# Exploring nanobody substitutions against a roadblock-type dynein light chain

The target is dynein light chain roadblock-type 2-like, from Tachyglossus aculeatus.

Target sequence: MTARTLRRLWFHRRVVGVMVISADGTPIKKNLLYPATVQYAKHLHHLIELAQYAVKEFNPQDALNLLRIATEKYEILVIPAKEYLLVVLQDPYD

Starting nanobody (numbered sequentially, like the target): EVQLVESGGGLVQPGGSLRLSCTTSTSIRDFIFMGWYRQAPGKQRELVASIFAGGNTYYADSMKGRFTISRDNARNTVFLEMNNLTTEDTAVYYCNAFGVEDEDGFEDYWGQGTQVTVSS

Co-folded model of the target and the binder:
């Protein structure tokens, strides 16, 4: 995914948190309105691995670009990077 | 290469004020957020304040009401105004910028730091 495409995501909706998760599931960077969100880093890491597996089972020539989780309180974007996961929390799900 | 240059640190008496500046070599609109961290001797680096690309700001609880983060997009500069300083605020203050790159992932940039010393 290009930087231009990624930047459009946060210009559409207010970002209320960012977390970077290392390959072993450890949070290595956090800037969060909701500090308790850090406790979910291991769960999000596991969930992205399952999503990547499911995408490849559906089509081996495909790859997961973005996992979007919409909850009643916010949207969670999980973006696989080279050796990290970028997690973006957005408040403006209306 | 992205470079972050901090300035405005120094020695100040308790109750005093300082304004820190961080100037970037590129447009600050290219970052998802910028912010200030600090590290006192023997302690871990901690978040002080951040400002996101959309302009919304966040502060650590211990800085609430005393510190203000702001930016000047035209000058590629982020500021931290610090008021009512105490000796507990003595630390090296680091400017931080977090951005995205095409296909290579994400970049985490740090300045060299500026010393703030609050004398007793």

All structures and binding effects here are model predictions, and experiments might show something different.

## 1. I32L and N56V

Would I32L with N56V make a stronger or a weaker candidate?

Result: Much stronger, the model predicts. In CDR1, leucine keeps isoleucine's contacts with target W10 and V18 and also reaches L86 and V88, suggesting a better hydrophobic fit. In CDR2, valine gives up a hydrogen bond to target V15 but adds packing against V16 and L33, while binder A53 picks up a backbone bond to V15. Either substitution could be responsible, and both enter the reference, the best design so far.

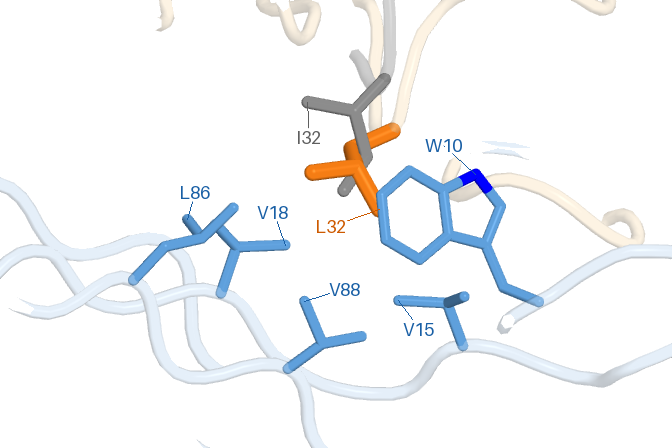
I32L beside target W10, V18, L86 and V88, with the old side chain gray, the new one orange and target residues blue. Dashes in these pictures mark polar contacts in a single prediction; the text counts only contacts that most of the models share.

## 2. V56N and G105S

With V56N and G105S, is this a stronger binder than the reference, or a weaker one?

Result: A far weaker one, as modelled. The restored asparagine only grazes target V16 and L33, and binder A53 loses its bond to V15. S105 adds a backbone hydrogen bond to target Y84, apparently too little to compensate.

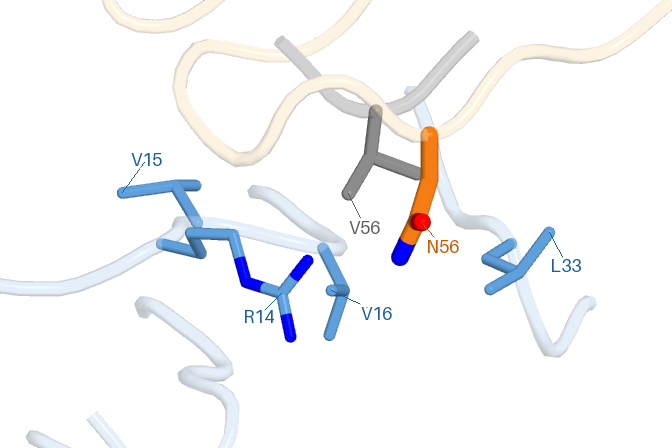
V56N near target R14, V15, V16 and L33.

## 3. F52W and D104F

If the reference acquired F52W and D104F, which way would binding move?

Result: Sharply downward, by prediction. No reliable complex emerges. Binder F52 normally lies against target V15, V16, G17, N31 and L32, where tryptophan may be too bulky. Phenylalanine also removes D104's side-chain bond to target M1, so the cause is unresolved.

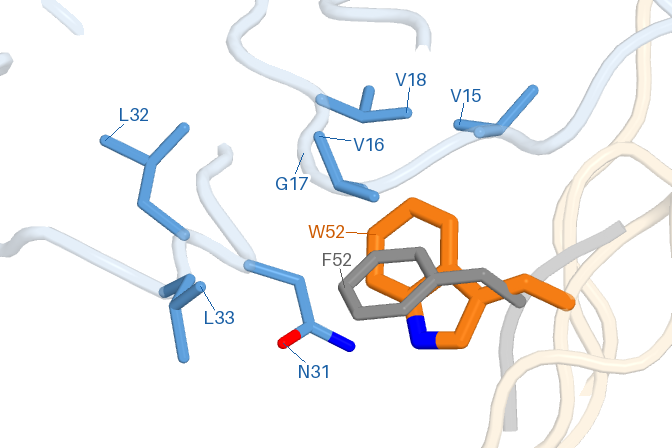
F52W beside target V15, V16, G17 and N31.

## 4. F52Q and D102T

Would F52Q and D102T help or hurt the interaction?

Result: They are predicted to hurt badly, leaving the binder's placement uncertain. Glutamine puts a polar amide on a largely nonpolar patch, and threonine may not reproduce D102's hydrogen bond to the target's A3 backbone.

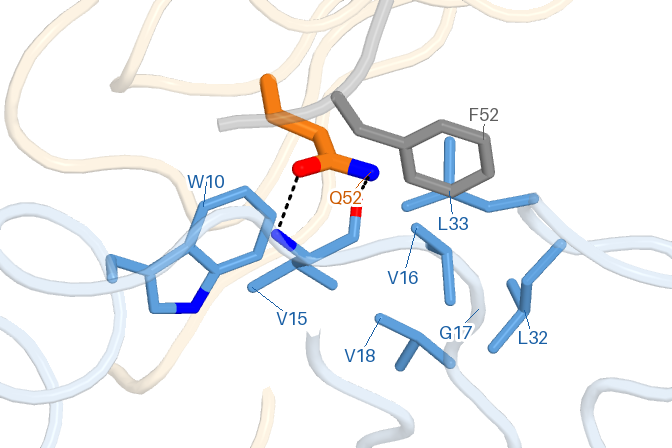
F52Q near target V15, V16, G17 and V18.

## 5. Y58D and D108I

Would the Y58D, D108I variant be stronger or weaker?

Result: Much weaker in the model, which cannot settle on a pose. Aspartate replaces a ring packed against target L33 with a charge, while isoleucine cannot form D108's salt bridge with target K29.

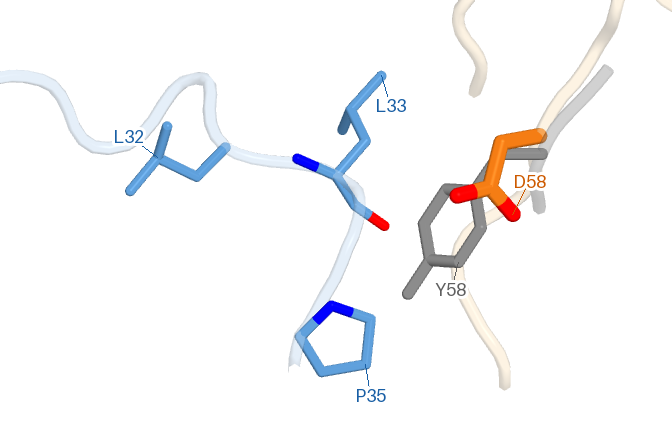
Y58D beside target L32, L33 and P35.

## 6. S50K

Which better describes the S50K variant, a stronger binder or a weaker one?

Result: A far weaker predicted binder, with no dependable docking. The small serine hydrogen-bonds to target N31, and a long, charged lysine probably cannot fit the same space.

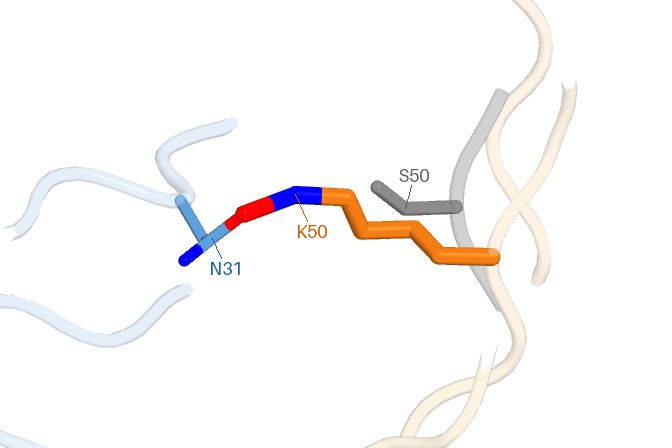
S50K next to target N31.

## 7. D108H

Where would D108H take binding?

Result: Steeply downward, most likely, and the modelled complex becomes unreliable. Histidine lacks the negative charge that pairs with target K29, which suggests that this salt bridge matters.

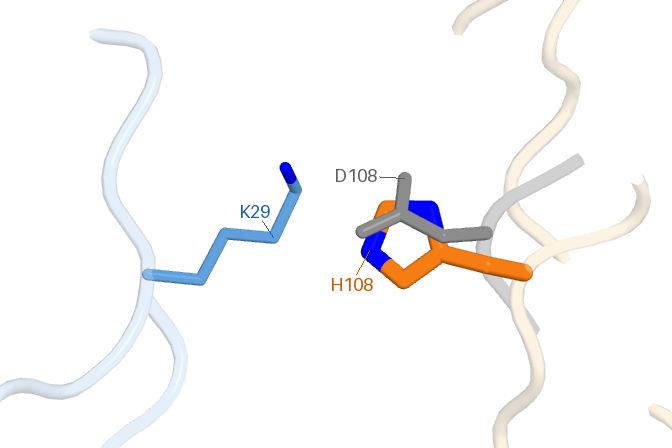
D108H next to target K29.

## 8. E101P and D104Y

Would E101P and D104Y help or hurt?

Result: Hurt considerably, the prediction says. Binder position 101 makes only glancing contact before and after. Tyrosine at 104 finds no stable partner, whereas aspartate bonded to target M1 and touched A81. Binder D102 also loses its bond to target A3, perhaps because proline restricts the CDR3 backbone.

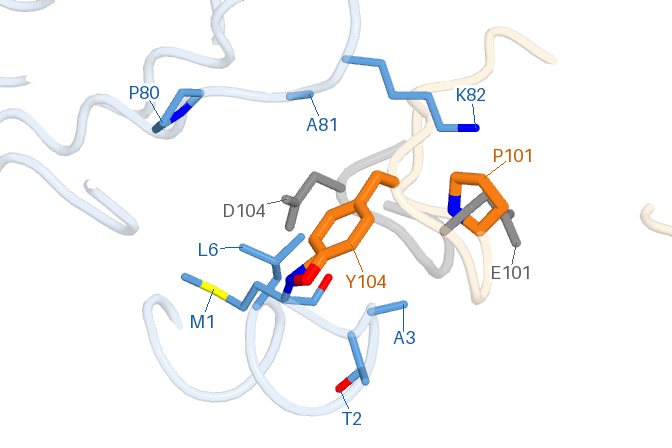
D104Y and E101P near target M1, A3, L6 and A81.

## 9. A53V and V56H

Do A53V and V56H make a stronger or a weaker candidate?

Result: Much weaker, as computed. Valine at 53 reaches target W10 but loses the backbone bond to V15, and histidine at 56 keeps V16 and L33 but loses R14. The larger side chains may push CDR2 out of alignment.

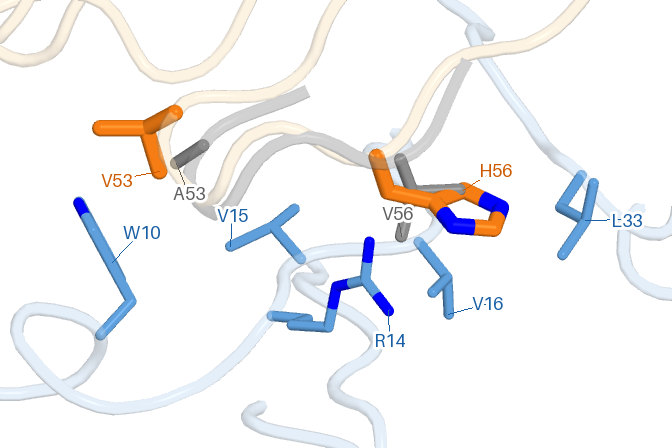
V56H and A53V beside target W10, R14, V15, V16 and L33.

## 10. D108Y

Is the D108Y variant a stronger binder than the reference, or a weaker one?

Result: A far weaker one by prediction, without a trustworthy pose. An aromatic ring can pack along a lysine, but here it appears to be no replacement for the charge pairing with target K29.

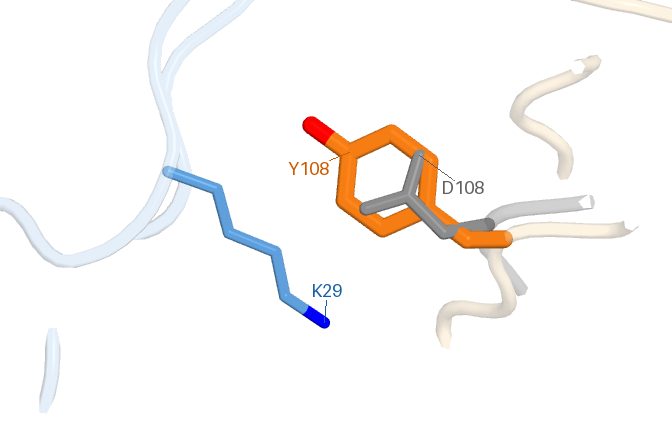
D108Y next to target K29.

## 11. F52L and F106M

If the reference took on F52L and F106M, which way would binding go?

Result: Well down, in the model. Leucine keeps target V15, V16 and G17 but loses N31 and L32, and binder A53's bond to V15 disappears. Methionine retains target V20 and Y84, adding L86 and a backbone bond to Y84. Those gains may not offset losing the broad ring at 52.

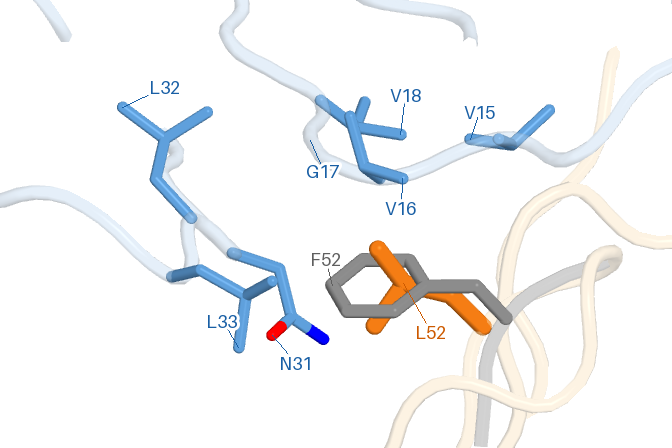
F52L among target V15, V16, G17, N31 and L32.

## 12. F52W and Y58S

Would F52W with Y58S help or hurt?

Result: The pair is expected to hurt greatly, and no convincing arrangement appears. Tryptophan may again crowd the surface around target G17, while serine removes the ring that rested on target L33.

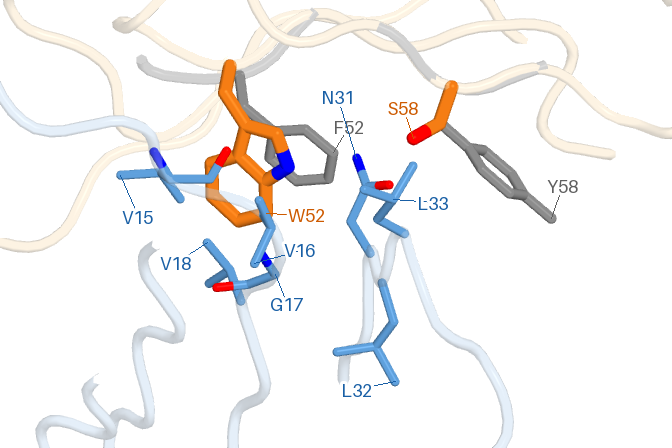
F52W and Y58S, laid onto the earlier design's pose, near target V15, G17, N31 and L33.

## 13. F33Y and F52I

Would F33Y and F52I give a stronger or a weaker candidate?

Result: A much weaker one, the model suggests. Binder residue 33 leaves target V18 for K29 and K30 while keeping N31, perhaps to accommodate its new hydroxyl. Isoleucine at 52 gains target V18 but loses L32. Despite new hydrogen bonds elsewhere, binder A53 again loses its bond to V15.

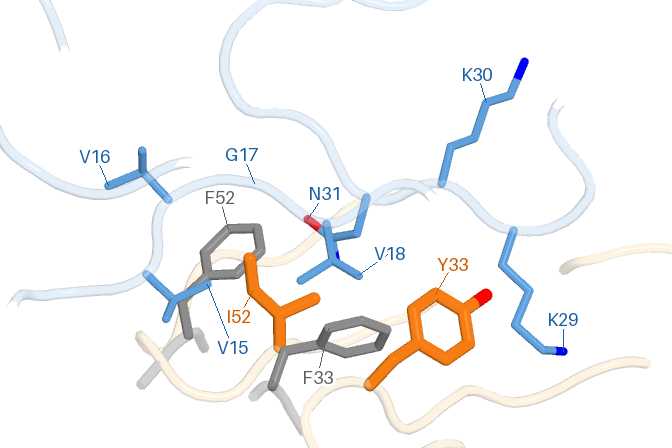
F52I and F33Y near target V15, V18, K29, K30 and N31.

## 14. V100E

Does V100E make a stronger binder or a weaker one?

Result: A far weaker one, as predicted, with no clear binding pose. Valine packs against A3, L6 and W10 on the target's helix. Burying a charge among these nonpolar groups is probably costly, even with target R7 nearby.

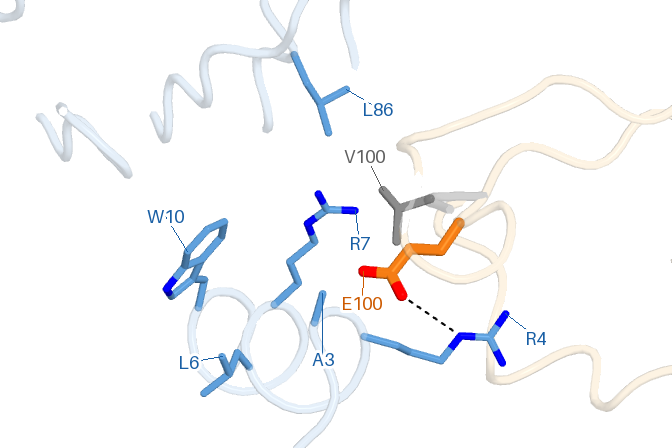
V100E beside target A3, L6, R7 and W10.

## 15. D104V and G105D

In which direction would D104V and G105D move binding?

Result: Upward, by prediction. Valine trades aspartate's bonds to target M1 for packing against L6, I79 and L86, and keeps A81. Both new residues make backbone hydrogen bonds to target Y84. A compact hydrophobe seems to suit this patch, although neither substitution is tested alone. Both join the reference.

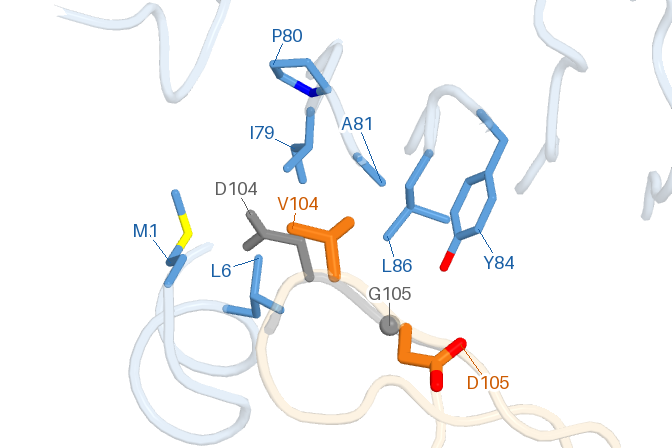
D104V and G105D near target L6, I79, A81, Y84 and L86.

## 16. D30R and V56N

Would D30R and V56N help or hurt?

Result: Hurt substantially, as modelled. Arginine makes a backbone bond to target R7 but brings like charges together. Asparagine bonds to target V15 yet gives up V16 and L33, and binder A53 loses its own hold on V15. Repulsion and poorer packing could both contribute.

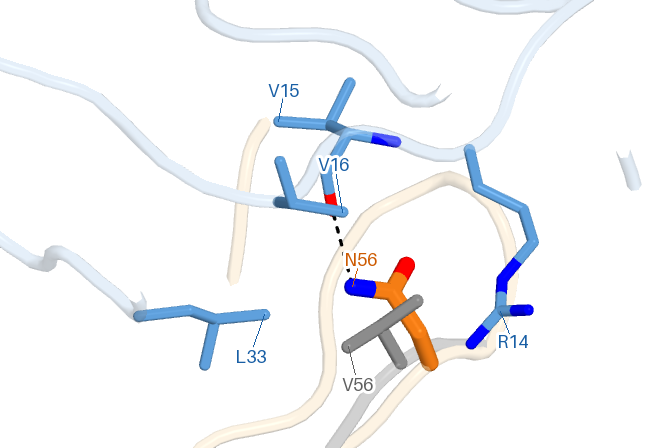
V56N beside target R14, V15, V16 and L33.

## 17. Y58N

Would the Y58N variant be stronger or weaker?

Result: Stronger, the model predicts. Asparagine preserves tyrosine's contact with target L33 and adds hydrogen bonds to N31 and the target's L32 backbone. Its short, neutral amide seems well placed for these partners, and Y58N is carried forward.

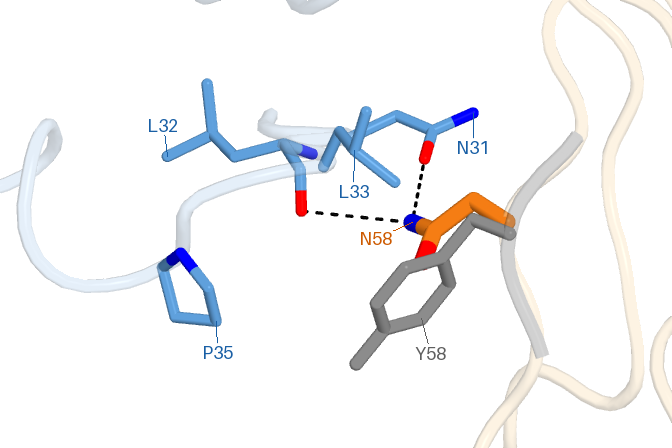
Y58N beside target N31, L32 and L33.

## 18. L32F

Is the L32F variant a stronger binder than the reference, or a weaker one?

Result: A far weaker predicted binder. Phenylalanine touches the same target residues as leucine: W10, V18, L86 and V88. Binder F52 loses target V18, hinting at crowding, but the contacts do not explain so large a drop.

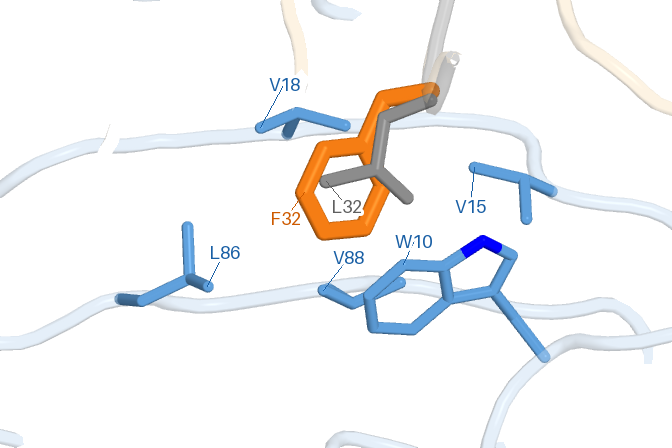
L32F among target W10, V18, L86 and V88.

## What this target wants

The best design is candidate 17, which carries I32L, N56V, Y58N, D104V and G105D. Its modelled interface is confident, and it is predicted to bind far better than the starting nanobody.

Final sequence: EVQLVESGGGLVQPGGSLRLSCTTSTSIRDFLFMGWYRQAPGKQRELVASIFAGGVTNYADSMKGRFTISRDNARNTVFLEMNNLTTEDTAVYYCNAFGVEDEVDFEDYWGQGTQVTVSS

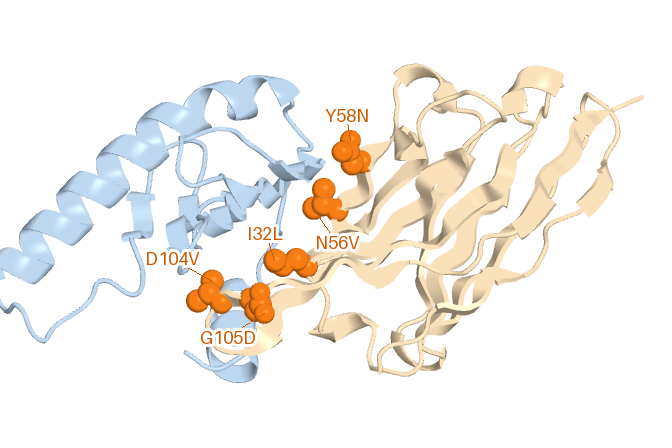
The final complex, with the target pale blue, the binder pale orange and side chains that differ from the start as orange spheres.

The predictions favor closely fitting hydrophobic side chains against the target's helix and strands: leucine at binder position 32 and valines at 56, 100 and 104. Binder F33, F98 and F106 add aromatic packing around target V18 and V20. Phenylalanine also looks best at 52, although every replacement there comes with a second substitution.

Around this packing, they favor short polar residues with specific partners: binder S50 and N58 for target N31, D102 for the A3 backbone, and D108 for K29. Aspartate also suits position 30, where it forms a salt bridge with target R7 in the final model. Binder A53's backbone bond to target V15 is worth preserving, since several weaker candidates lose it.

The clearest things to avoid, each predicted from a single substitution, are a bulky ring at 32, lysine at 50, a negative charge at 100 and loss of the negative charge at 108.